# Side-chain swaps in a nanobody against UPF0102 protein Ajs_0414

A surface built from a helix, a short strand, a proline-rich loop and an alanine-tipped tail poses an awkward chemical problem. Much of it is nonpolar, yet it also presents backbone groups that are costly to bury without a hydrogen-bond partner. This is the site that a nanobody (VHH) faces on the UPF0102 protein Ajs_0414 from Pseudomonadota. All structures and binding changes described here are computed, not measured.

Target sequence: MGFLGKKVNGSAPARTTRAAGQAGEDRALAHLTAAGLALVERNYRTPGRGGGEIDLILRERDGTLVFVEVRSRGASAYGGAGGSIGVAKQRRIVFAAQHYLLRWPAPPPCRFDAVLIEGDRLQWLRGAFDAA

Starting binder sequence: QVQLVESGGGLVQAGGSLRLSCAASGMPTIFLAGAWFRRAPGKEREFVAAILLLDGDTYYTDSVKGRFTISRDHAKNTVSLQMNSLRPEDTAVYYCARRRGRTGPREPEKYDYWGQGTRVTVSA

Predicted starting complex, target first:
Amino acid sequence: MGFLGKKVNGSAPARTTRAAGQAGEDRALAHLTAAGLALVERNYRTPGRGGGEIDLILRERDGTLVFVEVRSRGASAYGGAGGSIGVAKQRRIVFAAQHYLLRWPAPPPCRFDAVLIEGDRLQWLRGAFDAA
Amino acid sequence: QVQLVESGGGLVQAGGSLRLSCAASGMPTIFLAGAWFRRAPGKEREFVAAILLLDGDTYYTDSVKGRFTISRDHAKNTVSLQMNSLRPEDTAVYYCARRRGRTGPREPEKYDYWGQGTRVTVSA
């Protein structure tokens, strides 16, 4: 929970960057679970340095693992108009997913989704990018 | 559309080298192992080499150990086979393959996707 009241001019306090990020993930999770996906894990991180992170891991009813990147978009984002995830970020997410899948000798199929949040707008992109 | 595309085959004299590449595209799911298999005329498909894509562990059939090197390039999403000191018995159609699991890397029936093959001919 971030510090409230940073703004001193009588307006409602601005949320901290961490608190705003968690609120976005909570909204994403609520949206996805309302659509029928089941939460498996949040904030998965690979062991060691230089690894990757996955915001949300869910399951479809058919058992498919869904790895979700939650992003808040600023008005001036380049190369990401409409919510594209850059190649370097895609590779880090895929890397983290590969590590997660080692827990199975025969892993389920998976896919990569994104949830884009800007103000009150939320957009769920199914299959936002391929593993390959 | 899921595709594995082999390249780099051709005609080479014995003692020569070739590098095969297998580019993967349109794959929504993750694969944990990649491999090369080959089929010589009149023979069954046989295992050549495999690599576990995350940790890089490699497996080779005995007849190619020390001459062939399998590798992966995460950025290009490719699995490659460097073939040195080629012999006439290496003549075959070479197929790349990918699979979701990682146990039994030598077993062709455990591979989910296959390329169309690239021909390698080694002349005496």

Residues are numbered sequentially along each chain, without an antibody numbering scheme. Each mutant carries one swap and is compared with the template, meaning the best design up to that point.

## 1. Position 27, lysine

The binder's Met27, in CDR1, lies against target Ala132 and forms backbone-to-backbone hydrogen bonds with Ala131 and Ala132. If lysine is put in place of Met27, predicted binding goes down. No reliable pose emerges, but a charged amine may be a poor substitute for a thioether beside alanine.

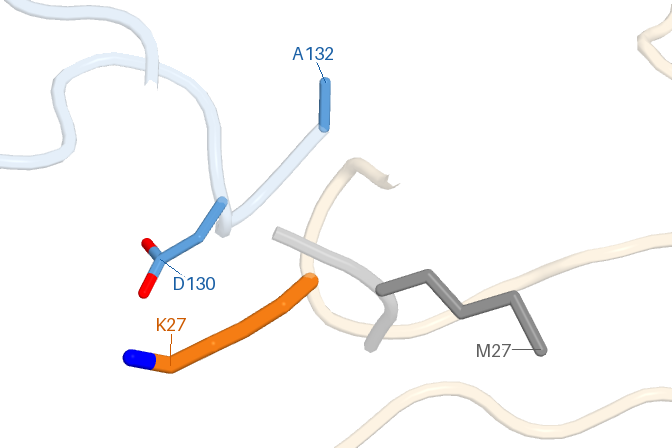
Lysine in place of Met27 near target Asp130 and Ala132, with the old side chain gray, the new one orange and target residues blue. Here and below, any dashes link polar atoms that lie close in one sampled model; the description keeps to bonds found in a majority of the models.

## 2. Position 27, phenylalanine

Phenylalanine in place of Met27 offers target Ala132 an aromatic ring instead of a flexible chain. This swap is expected to weaken the complex. The mutant's contacts are uncertain, though the result suggests that nonpolar character alone is insufficient here and that shape also matters.

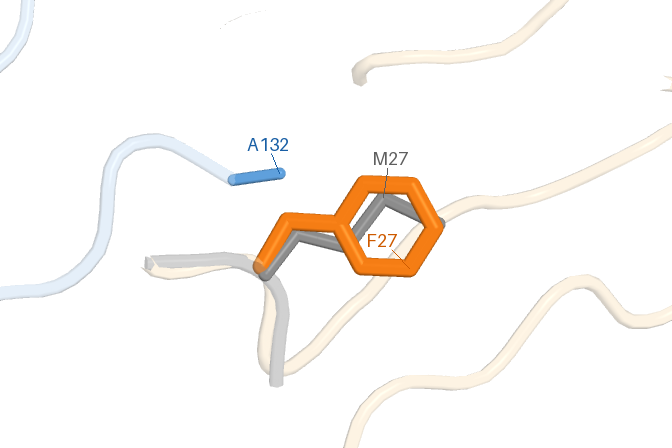
Phenylalanine in place of Met27, beside target Ala132.

## 3. Position 30, tryptophan

The binder's Ile30, also in CDR1, nestles between target helix residues Ala97, Gln98 and Leu101 and strand residues Cys110 and Phe112. Carrying tryptophan in place of Ile30, the binder is impaired in predicted binding. It cannot be placed with confidence, and the indole is plausibly too large for this pocket.

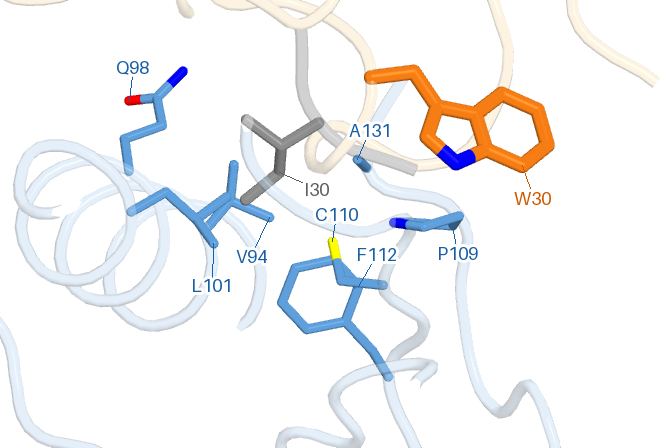
Tryptophan in place of Ile30, laid onto the template's pose among target residues including Gln98, Leu101, Cys110 and Phe112.

## 4. Position 32, asparagine

Leu32 of the binder's CDR1 rests on target Gln98. With asparagine in place of Leu32, the modelled hold on the target loosens. The new geometry is unresolved, but a shorter, polar side chain probably covers less surface and costs more to remove from water.

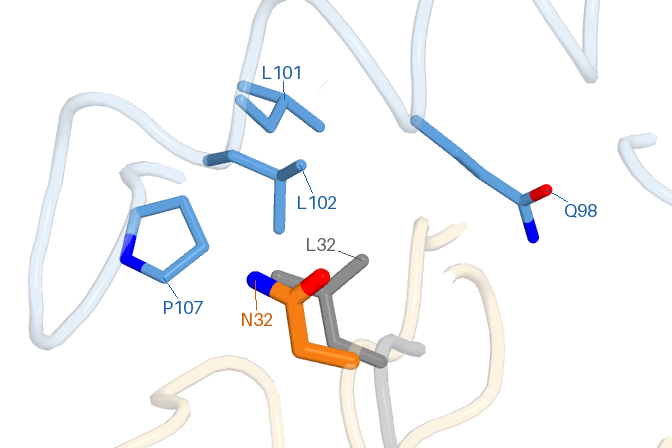
Asparagine in place of Leu32, with target Gln98, Leu101, Leu102 and Pro107.

## 5. Position 100, methionine

In CDR3, the binder's Arg100 hydrogen-bonds to the backbone of target Pro107 and lies along Pro107 and Pro109. Versus the template, the mutant with methionine in place of Arg100 is predicted to bind worse. No dependable pose is available. Methionine lacks arginine's side-chain hydrogen-bond donors, which may matter in this particular template.

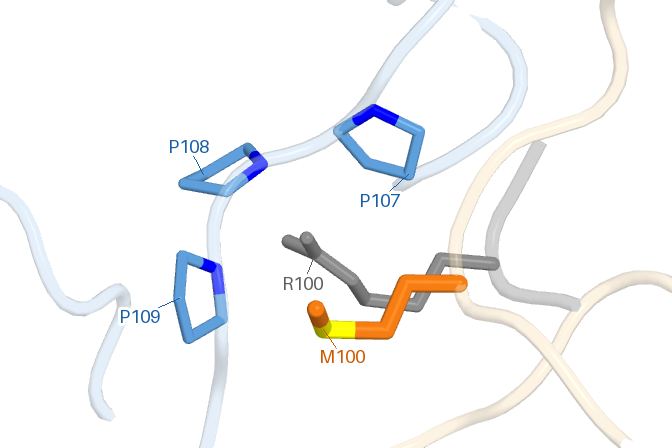
Methionine in place of Arg100, with target Pro107, Pro108 and Pro109.

## 6. Position 102, tyrosine

The binder's Arg102, in CDR3, touches target Leu102 and donates a hydrogen bond to its backbone. If tyrosine stands in place of Arg102, computed binding drops. The binding mode is uncertain, but a rigid phenol may be unable to reach the backbone as the flexible arginine does.

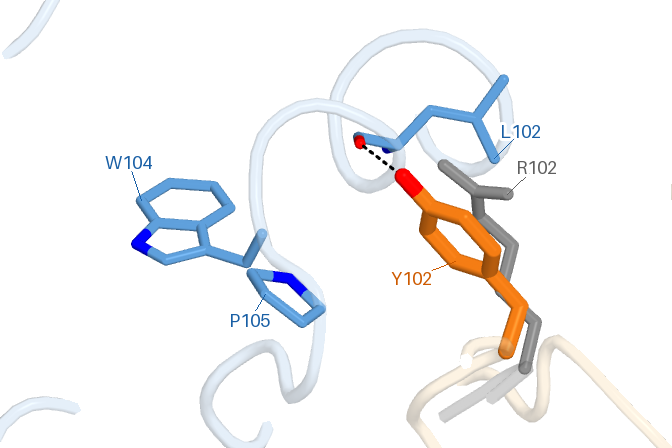
Tyrosine in place of Arg102, with target Leu102, Trp104 and Pro105.

## 7. Position 54, valine

Leu54, in the binder's CDR2, meets target Phe95, Gln98, His99 and Leu102. Valine in place of Leu54 is expected to strengthen the complex, and this mutant becomes the template.

Valine gives up Phe95 and keeps the other contacts. Elsewhere, binder Leu32 shifts from target Gln98 to Pro107, and binder Arg102 gains a backbone-to-backbone hydrogen bond with target Pro105. The shorter side chain may let the binder settle more favorably against the proline-rich loop.

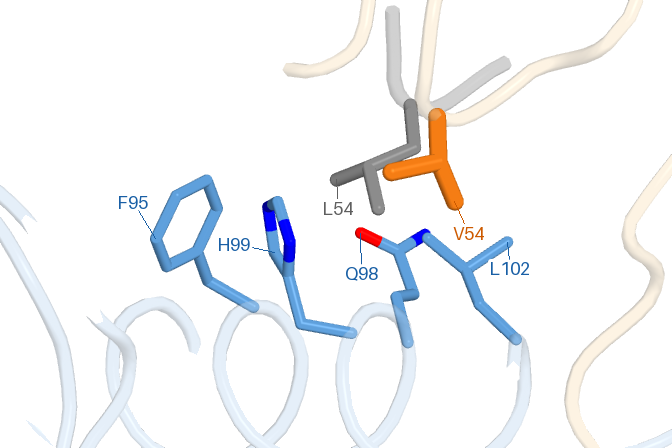
Valine in place of Leu54, with target Phe95, Gln98, His99 and Leu102.

## 8. Position 102, glycine

Binder Arg102 now engages both Leu102 and Pro105 of the target. Carrying glycine in place of Arg102, the binder is severely impaired in predicted binding. No trustworthy pose results. Glycine removes the side chain that reaches Leu102, and its flexibility may also unsettle the backbone bond to target Pro105.

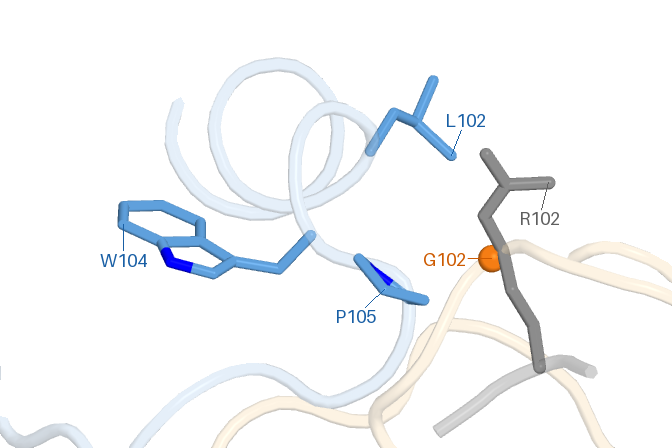
Glycine in place of Arg102, with target Leu102, Trp104 and Pro105.

## 9. Position 29, proline

Thr29, in the binder's CDR1, sits against target Cys110 and hydrogen-bonds to its backbone. With proline in place of Thr29, the binder's predicted hold loosens.

Proline loses Cys110 and only grazes target Ala131. Binder Met27 trades its Ala131 hydrogen bond and Ala132 packing for contact with target Asp130, while binder Leu32 leaves target Pro107. Binder Pro28 gains contact with target Ala132, and binder Phe31 a backbone hydrogen bond to target Gln98. These gains apparently fail to offset the lost hydroxyl and the rearranged loop.

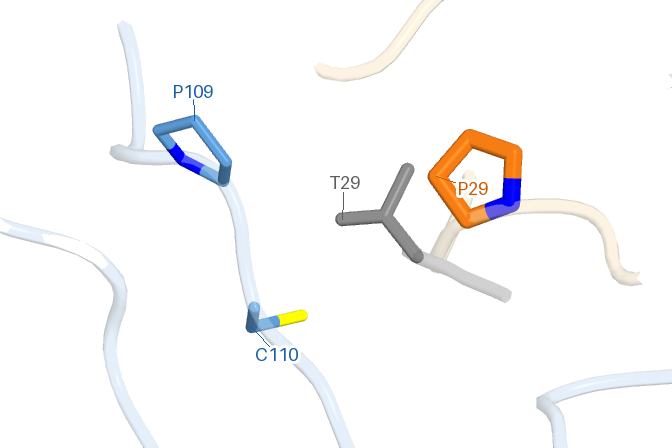
Proline in place of Thr29, with target Pro109 and Cys110.

## 10. Position 30, leucine

Leucine in place of Ile30 moves a methyl branch within the target pocket of Ala97, Gln98, Leu101, Cys110 and Phe112. Versus the template, this mutant is computed to bind far worse, and its pose is unreliable. Because the two residues are isomers, the preference probably reflects shape more than size or hydrophobicity.

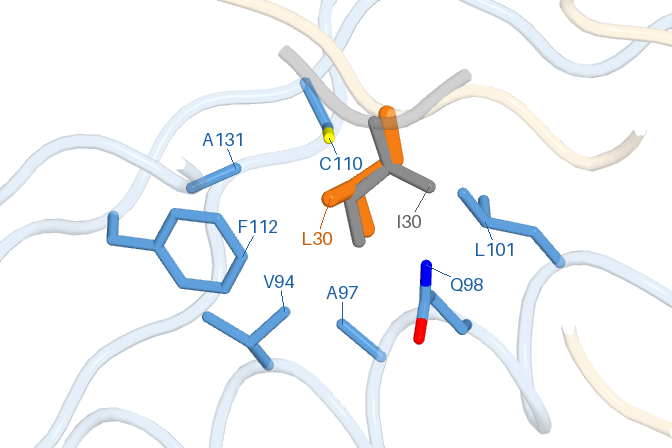
Leucine in place of Ile30, among target residues including Ala97, Gln98, Leu101, Cys110 and Phe112.

## 11. Position 105, valine

The binder's own Pro105, in CDR3, makes no lasting contact with the target. If valine is put in place of Pro105, predicted binding goes up, and the swap joins Val54 in the template. Valine has no steady partner on the target either, so contacts do not explain the gain. Releasing proline's backbone constraint is one possible cause.

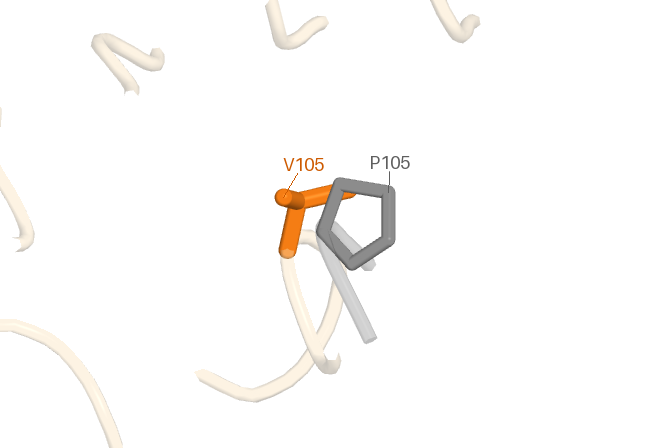
Valine in place of the binder's Pro105, with no target residue near enough to draw.

## 12. Position 31, threonine

Binder Phe31 lies in CDR1 and has no persistent target contact in the template. Threonine in place of Phe31 is expected to strengthen the complex greatly, and it is carried forward with Val54 and Val105. Threonine likewise makes no stable contact, leaving the cause open. A small polar residue may favor a loop conformation that presents its neighbors well.

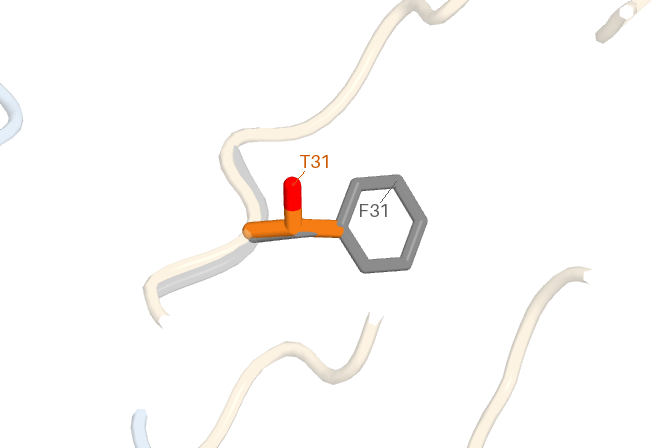
Threonine in place of Phe31, with no target residue near enough to draw.

## 13. Position 100, methionine

In the present template, binder Arg100 hydrogen-bonds to the backbone of target Pro107 and leans on Pro109. Carrying methionine in place of Arg100, the binder is essentially unchanged in predicted binding, and the template keeps arginine.

Methionine preserves the Pro109 contact without the hydrogen bond. The same swap is unfavorable in the starting design, so the intervening swaps may have made that bond dispensable.

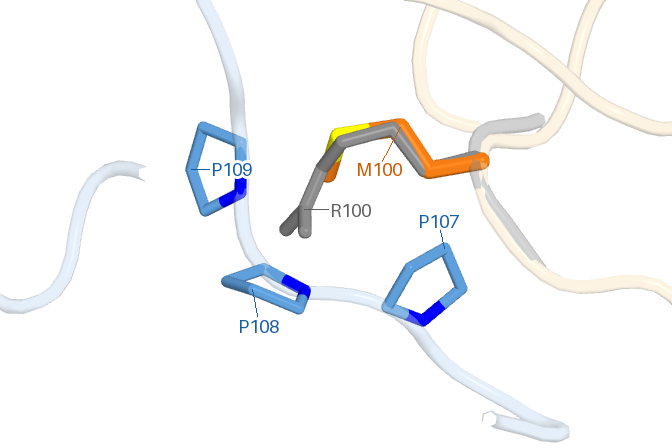
Methionine in place of Arg100, beside target Pro107, Pro108 and Pro109.

## 14. Position 30, threonine

Binder Ile30 still contacts target Ala97, Gln98, Leu101, Cys110 and Phe112. With threonine in place of Ile30, the modelled hold loosens sharply, and no convincing pose remains. Threonine retains the β-branch, but it probably underfills the pocket and brings a hydroxyl into largely nonpolar surroundings.

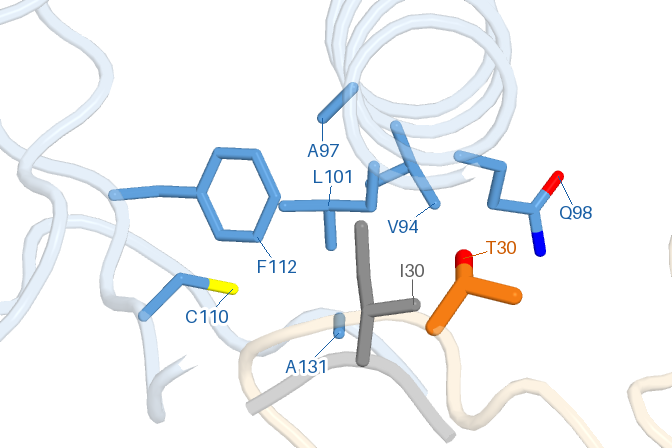
Threonine in place of Ile30, laid onto the template's pose among target residues including Ala97, Leu101, Cys110 and Phe112.

## 15. Position 27, leucine

Binder Met27 pairs its backbone with target Ala131 and Ala132 while resting against the latter. Versus the template, the mutant with leucine in place of Met27 is predicted to bind far worse.

Leucine keeps the Ala131 bond and the Ala132 packing but loses the Ala132 bond. Binder Ile30 and Leu32 gain contacts with target Ala131 and Gln98, respectively. Together with the lysine and phenylalanine results, this suggests that pairing with the target's tail favors an unbranched, uncharged side chain.

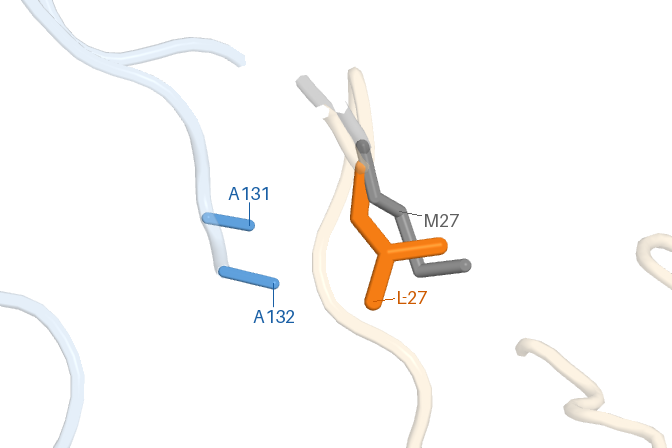
Leucine in place of Met27, with target Ala131 and Ala132.

## 16. Position 102, histidine

Binder Arg102 touches target Leu102 and hydrogen-bonds to the target backbone at Leu102 and Pro105. If histidine is put in place of Arg102, computed binding falls steeply.

Histidine still touches Leu102 but makes neither hydrogen bond. Binder Met27 also loses its bond to target Ala132, while binder Leu32 picks up target Gln98. Like tyrosine and glycine, histidine presumably lacks arginine's combination of flexible reach and hydrogen-bond donors.

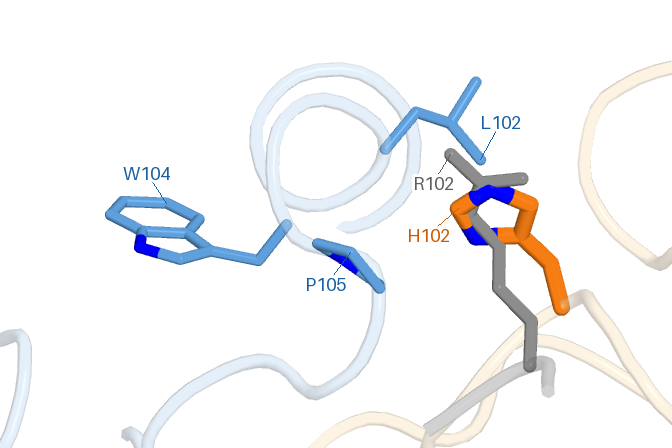
Histidine in place of Arg102, with target Leu102, Trp104 and Pro105.

## What the target wants from a binder

The best design overall is mutant 12, with valine in place of Leu54, valine in place of Pro105 and threonine in place of Phe31. It is predicted to bind far better than the starting design, and its interface is modelled with confidence.

Final binder sequence: QVQLVESGGGLVQAGGSLRLSCAASGMPTITLAGAWFRRAPGKEREFVAAILLVDGDTYYTDSVKGRFTISRDHAKNTVSLQMNSLRPEDTAVYYCARRRGRTGVREPEKYDYWGQGTRVTVSA

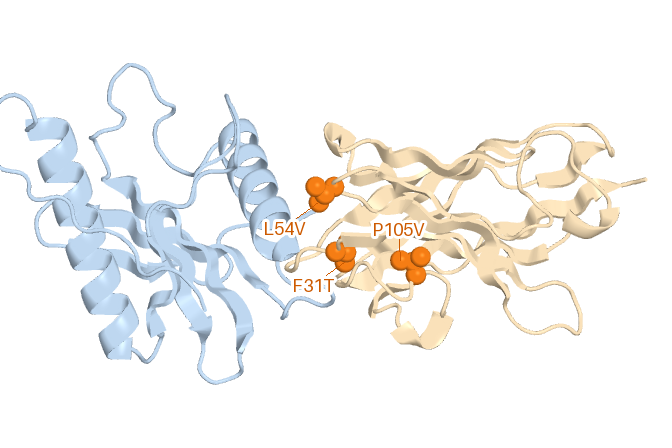
The whole final complex, with the target pale blue, the binder pale orange and the side chains that differ from the start as orange spheres.

The predictions favor a closely fitted CDR1. Binder Ile30 occupies the pocket between the target's helix and strand, Thr29 offers a hydroxyl to the backbone of target Cys110, and the slender, neutral Met27 lies along the target's tail. Nonpolar Leu32 covers target Leu101 and Pro107. Binder Gly26 and Asn77 also meet target Ala132, and binder Ala75 hydrogen-bonds to target Arg91, though these positions are untested.

Beyond CDR1, the predictions favor a compact valine at binder position 54 against the helix, and arginine at 102 to engage the target backbone. Position 100 accepts arginine or methionine against target Pro109 in the final template, although only arginine suits both templates examined. Threonine at binder position 31 and valine at 105 are preferred despite making no steady target contact.

The swaps to avoid, by these predictions, put charge, a ring or a branch at binder position 27, proline at 29, a different size or shape at 30, a small amide at 32, or a residue without arginine's flexible reach at 102.